User: How does a nanobody grip a helical surface where positive and negative side chains lie close together, with few oily patches between them? The target is tubulin-specific chaperone A from Sordariomycetes.

Target sequence: MPPPSQLAIATSSVNRLLKEEASYHKELEQEEAKVQALKDKIDAGSEDENATYMLKQQQTALEQTKAVFEPLRQNIATAVEKLEEQLAVSEQLNAPQEQVQQAKETLAKGKATQTDA

Starting nanobody: QVQLVESGGGLVQPGGSLRLSCAASGFTFEEYNMNWVRQPPGKGLEWVSGINVLKGKATYADSVEGRFTIIRDNDKKMVYLQMTSLKTEDTAVYYCAREGYPGSSDYYFGLQVEGQGTQVTVSS

Folding the sequences together gives this model.
Amino acid sequence: MPPPSQLAIATSSVNRLLKEEASYHKELEQEEAKVQALKDKIDAGSEDENATYMLKQQQTALEQTKAVFEPLRQNIATAVEKLEEQLAVSEQLNAPQEQVQQAKETLAKGKATQTDA
Amino acid sequence: QVQLVESGGGLVQPGGSLRLSCAASGFTFEEYNMNWVRQPPGKGLEWVSGINVLKGKATYADSVEGRFTIIRDNDKKMVYLQMTSLKTEDTAVYYCAREGYPGSSDYYFGLQVEGQGTQVTVSS
């Protein structure tokens, strides 16, 4: 088997980071829902002292999840730049069209996350 | 010297299970994100799964989500890929990869494939 190409590796790196970002967005949604559910329970008059403690714990988890996005976006930007470089080199060397097309599609996805559109 | 040694591949029938192992040495294992990538016959490299350091968060390609589980053991310096409900399209050489980041002391960014891989063949 030939070793993996640098184009394929750079493409996989962007895909991995995009999957990680999507997973953290899903986690953020779930954590926001848990915080709201605990607030609703307390607002409805729960006398459970654990509910207040759990709310504080869950709010801390939410803040930790929010904090991952800035460094993650920076890593995605770097991976996108590397993929652009490998794509340009690979097109000049007539790399296989399937790999080039896959890389272009991945690059477009990676750039879309950088615009805050 | 960085070494990643994959093992546990084999021939299985569709619907079967395998557990791949990756033994790591030559670096501070617990400080690196770890990943599995695969190369199907005659095709390019495909990312399969990763587990990060920050929260121990596991992520999966759509094609394997729900069927594969990545597991990290920092004490043994091992990464595992538990595969279930295997399909013929899972046939590939599987590689373990550590991941460099721009904020590290390394000059390298991205997935680092160092081993020879382990062959998984899913066939009737």

Expert: It has to pair the polar groups it buries, since each gives up contact with water. Every structure and binding effect here is a computed prediction, with no measurement behind it. Numbering runs sequentially along each chain, not by an antibody scheme, and each variant is compared with the incumbent, the best design so far.

User: What does K to N at binder position 57 do?

Expert: It is predicted to diminish binding. K57 forms a salt bridge with target E27, hydrogen-bonds to S23 and rests against Y24. The variant has no reliable placement, but short, neutral asparagine cannot supply that bridge.

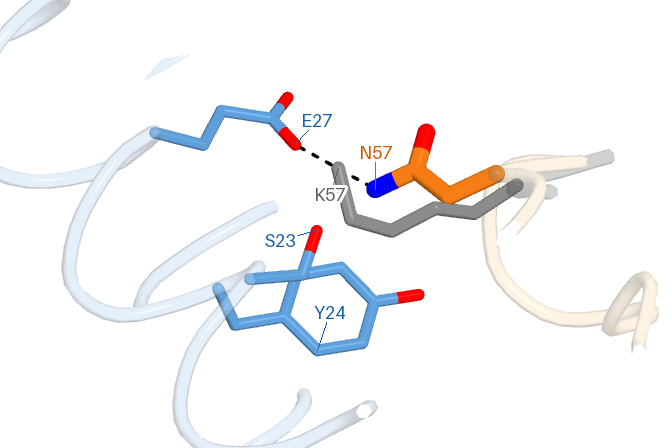
K to N at position 57, with the old side chain gray, the new one orange and target S23, Y24 and E27 blue. Here and below, any dashes link polar atoms that lie close in one sampled model; the text counts only contacts that most of the models share.

User: And T to K at position 59?

Expert: Predicted binding diminishes sharply. T59 lies against target K19 and E20. The new arrangement is uncertain; lysine may be too long here, or repelled by K19.

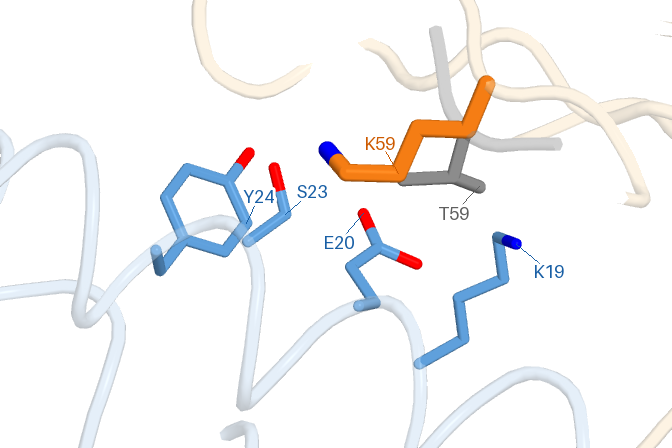
T to K at position 59, beside target K19, E20, S23 and Y24.

User: What about K to G at position 57?

Expert: This mutation is predicted to diminish binding greatly. No dependable structure emerges, but glycine has no side chain to replace lysine's contacts with target S23, Y24 and E27.

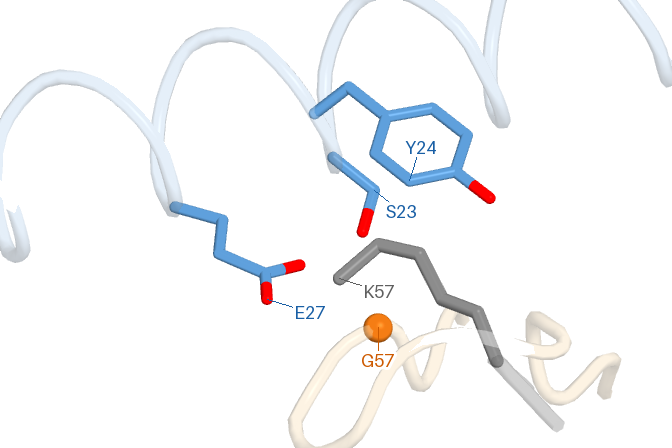
K to G at position 57, with target S23, Y24 and E27.

User: Y to F at position 101?

Expert: Predicted binding is essentially unchanged, so the incumbent stays. Both rings touch target N75, and phenylalanine also reaches L17. The tyrosine hydroxyl appears dispensable.

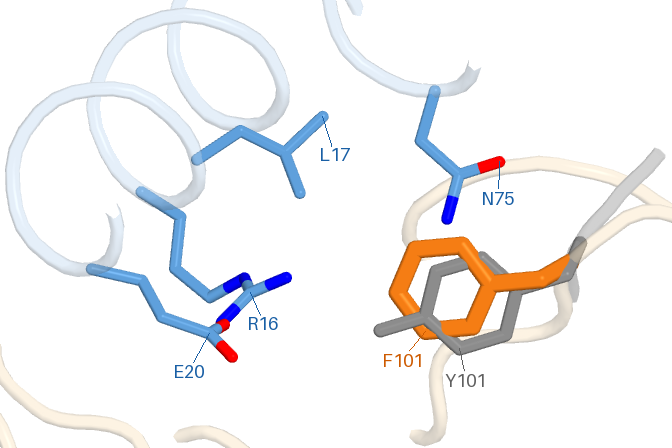
Y to F at position 101, near target R16, L17, E20 and N75.

User: Suppose K to E at position 57, Y to P at 101 and G to Y at 103 come together?

Expert: Together they are predicted to diminish binding. Glutamate could repel target E27, proline removes the ring against N75, and position 103 has no regular contact to lose. With the geometry unresolved, it is unclear why this costs less than glycine alone at 57.

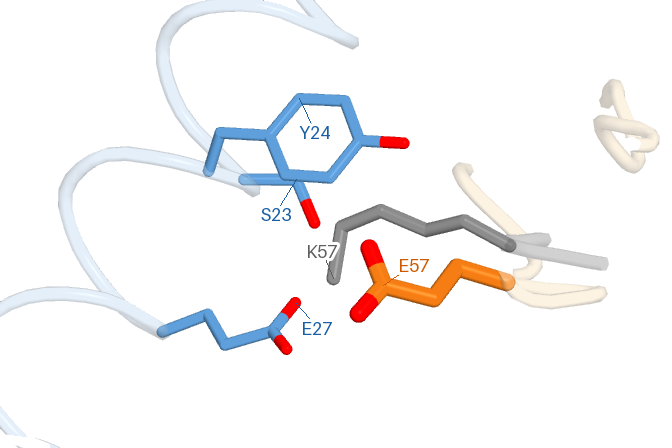
K to E at position 57, with target S23, Y24 and E27.

User: How does E to R at position 99 fare?

Expert: It is expected to diminish binding severely. E99 forms a salt bridge with target R16. The variant cannot be placed confidently, but the reversal probably turns attraction into repulsion.

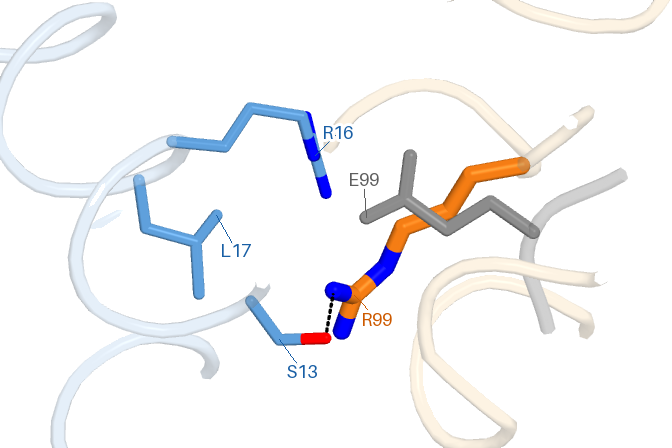
E to R at position 99, beside target S13, R16 and L17.

User: What of N to P at position 35, G to S at 110 and L to N at 111?

Expert: Modelled binding is much diminished, with no settled arrangement. In the incumbent, N35 touches target R16, G110 grazes S13, and L111 covers S12 and S13. Proline may distort its strand and asparagine may pack poorly, but their effects cannot be separated.

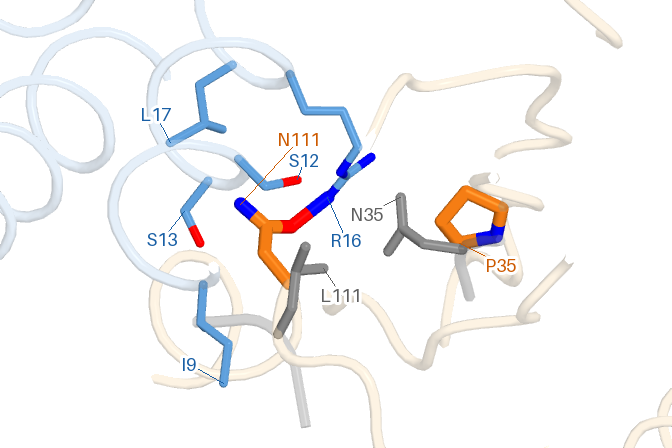
L to N at position 111 and N to P at 35, with target I9, S12, S13, R16 and L17.

User: And V to R at position 53, Y to G at 101 and G to Y at 103?

Expert: This combination is predicted to diminish binding heavily. Of the original residues, only Y101 consistently touches the target, at N75. The new contacts are uncertain, leaving the loss unexplained.

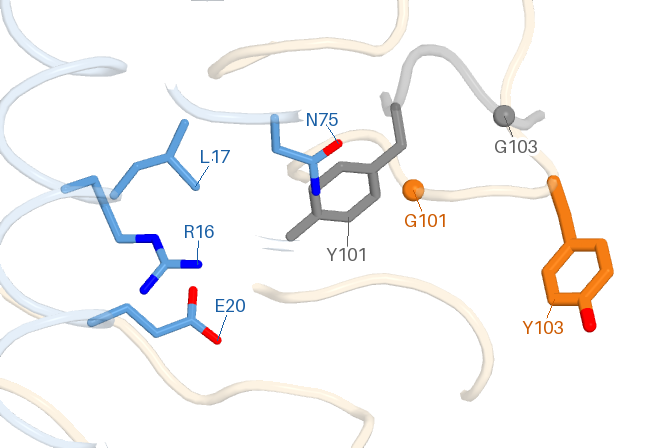
Y to G at position 101 and G to Y at 103, near target R16, L17, E20 and N75.

User: N to H at position 52?

Expert: Computed binding diminishes steeply. N52 hydrogen-bonds to target E20 and Y24. A bulkier ring may not reproduce the amide's geometry, though there is no trustworthy structure to check.

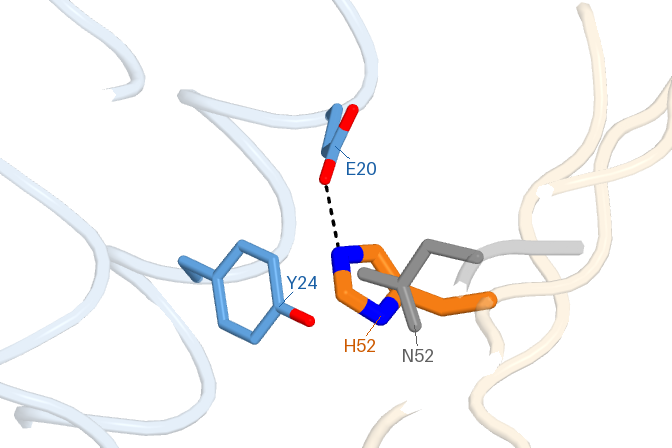
N to H at position 52, beside target E20 and Y24.

User: What happens with N to W at position 52, T to K at 59 and E to W at 99?

Expert: The trio is predicted to diminish binding greatly. It replaces the partners of target R16, K19, E20 and Y24 with larger residues. Crowding and lost polar pairing are plausible, but the placement is unreliable.

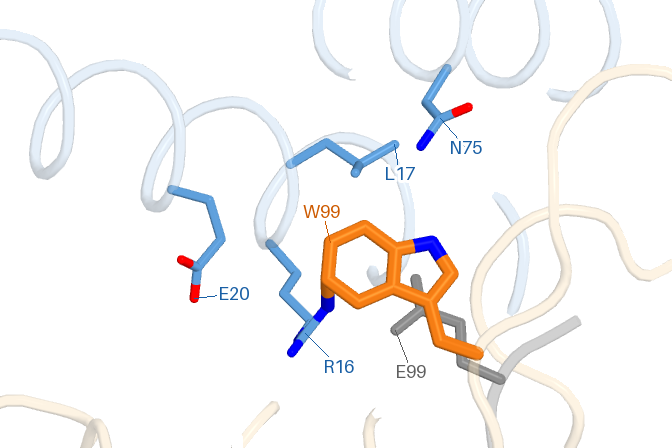
E to W at position 99, with target R16, L17, E20 and N75.

User: What happens with A to I at position 58, P to Y at 102 and D to Y at 106?

Expert: These are predicted to boost binding greatly, and the variant becomes the incumbent. P102 touches target T78, whereas none of the new residues makes a steady contact. Elsewhere, binder N35 and N52 gain hydrogen bonds to target R16, while binder E99 approaches the like-charged target E20. Binder N52 and K55 let go of target Y24, and binder L54 leaves target V68. The interface seems to resettle, and this comparison cannot credit any single mutation.

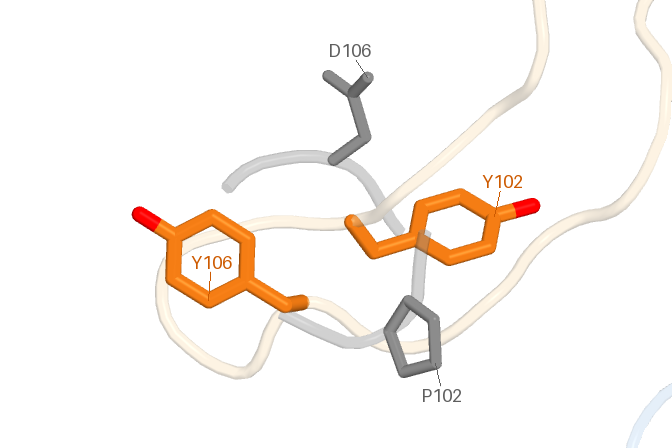
P to Y at position 102 and D to Y at 106, with the old binder overlaid on the new pose.

User: From that incumbent, Y to G at position 101?

Expert: It is predicted to boost binding and is carried forward. Y101 now only brushes target N75; glycine makes no regular contact, while binder L111 gains packing against target R16. Removing the ring may let the loop settle more comfortably.

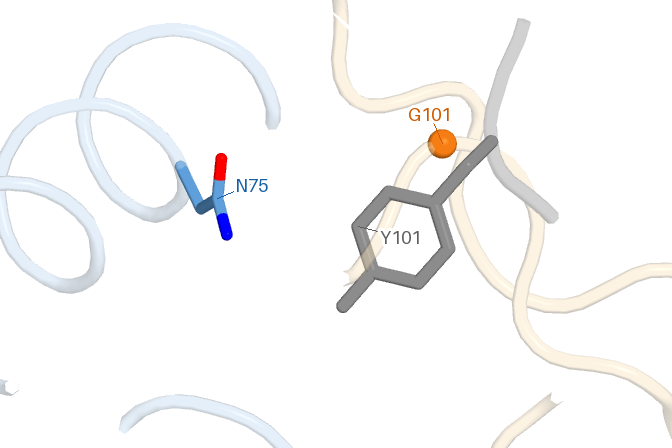
Y to G at position 101, near target N75.

User: K to V at position 57?

Expert: Predicted binding is greatly diminished. Valine still touches target Y24 but loses the S23 hydrogen bond and E27 salt bridge, suggesting that packing alone is insufficient here.

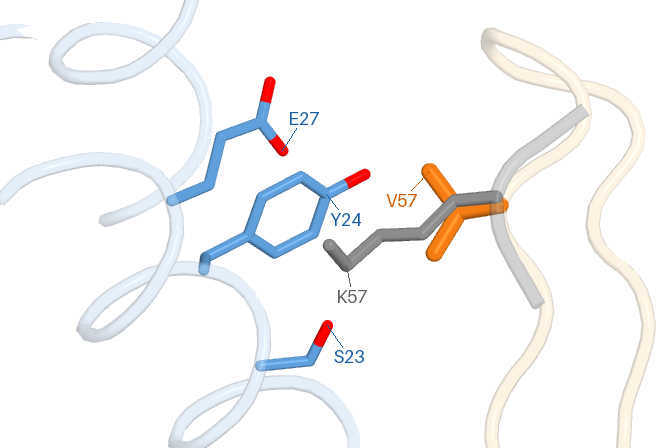
K to V at position 57, with target S23, Y24 and E27.

User: How about K to H at position 55, K to A at 57 and E to N at 99?

Expert: They are predicted to diminish binding severely. The incumbent's salt bridges join K55 to target E27 and E31, K57 to target E27, and E99 to target R16. The variant's geometry is unresolved, but these largely neutral replacements presumably forfeit the bridges.

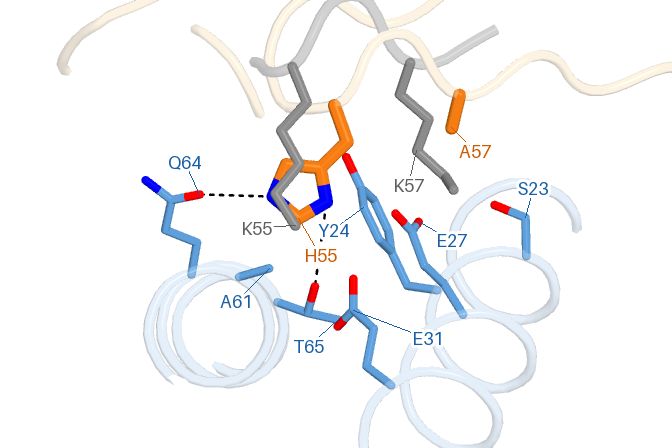
K to H at position 55 and K to A at 57, with target residues including Y24, E27, E31 and T65.

User: And Y to D at position 106?

Expert: This reversion is predicted to diminish binding sharply. Neither residue steadily touches the target, yet binder Y108 loses its packing against target L17, N75 and T78, while binder F109 gains some against target K82. Y106 may help shape the loop that presents Y108.

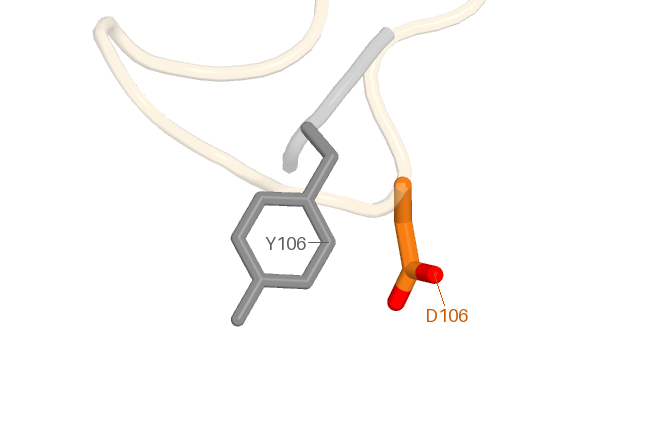
Y to D at position 106, with the old binder overlaid on the new pose.

User: What about N to Y at position 35, Y to I at 102 and Y to L at 108?

Expert: Expected binding diminishes greatly, with no convincing placement. In the incumbent, N35 hydrogen-bonds to target R16, Y102 does so to target E20, and Y108 lies across target L17, N75, T78 and A79. Disturbing any of these could contribute.

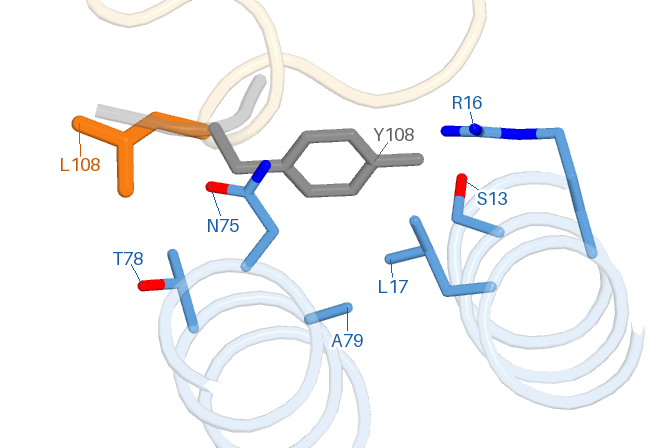
Y to L at position 108, with target S13, R16, L17, N75, T78 and A79.

User: Which design is best overall?

Expert: The one carrying A to I at position 58, Y to G at 101, P to Y at 102 and D to Y at 106. Its interface is confidently modelled, and its predicted binding is far better than the starting nanobody's.

Final sequence: QVQLVESGGGLVQPGGSLRLSCAASGFTFEEYNMNWVRQPPGKGLEWVSGINVLKGKITYADSVEGRFTIIRDNDKKMVYLQMTSLKTEDTAVYYCAREGGYGSSYYYFGLQVEGQGTQVTVSS

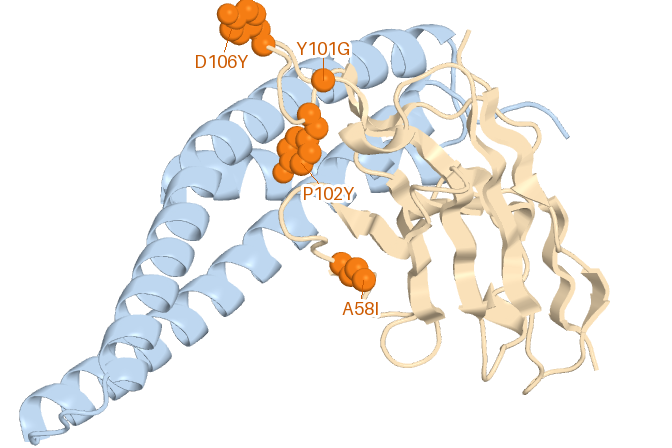
The whole final complex, with the target pale blue, the binder pale orange and side chains that differ from the start as orange spheres.

User: So what does this target want from a binder?

Expert: The predictions favor locally matched charges: lysines at binder positions 55 and 57 for the target's E27 and E31 patch, and glutamate at 99 for target R16. Single mutations support K57 and E99, while K55 changes only alongside others. Around target R16 and E20, compact polar residues are favored at binder positions 52 and 59, and possibly 35.

In the binder's long loop, the models favor glycine at 101 and tyrosine at 106, both apparently acting indirectly. Y102, Y108 and L111 supply direct packing, though no variant isolates them. The changes to avoid are shortening K57, enlarging N52, placing positive charge at 59 or 99, and returning 106 to aspartate just because it makes no steady contact.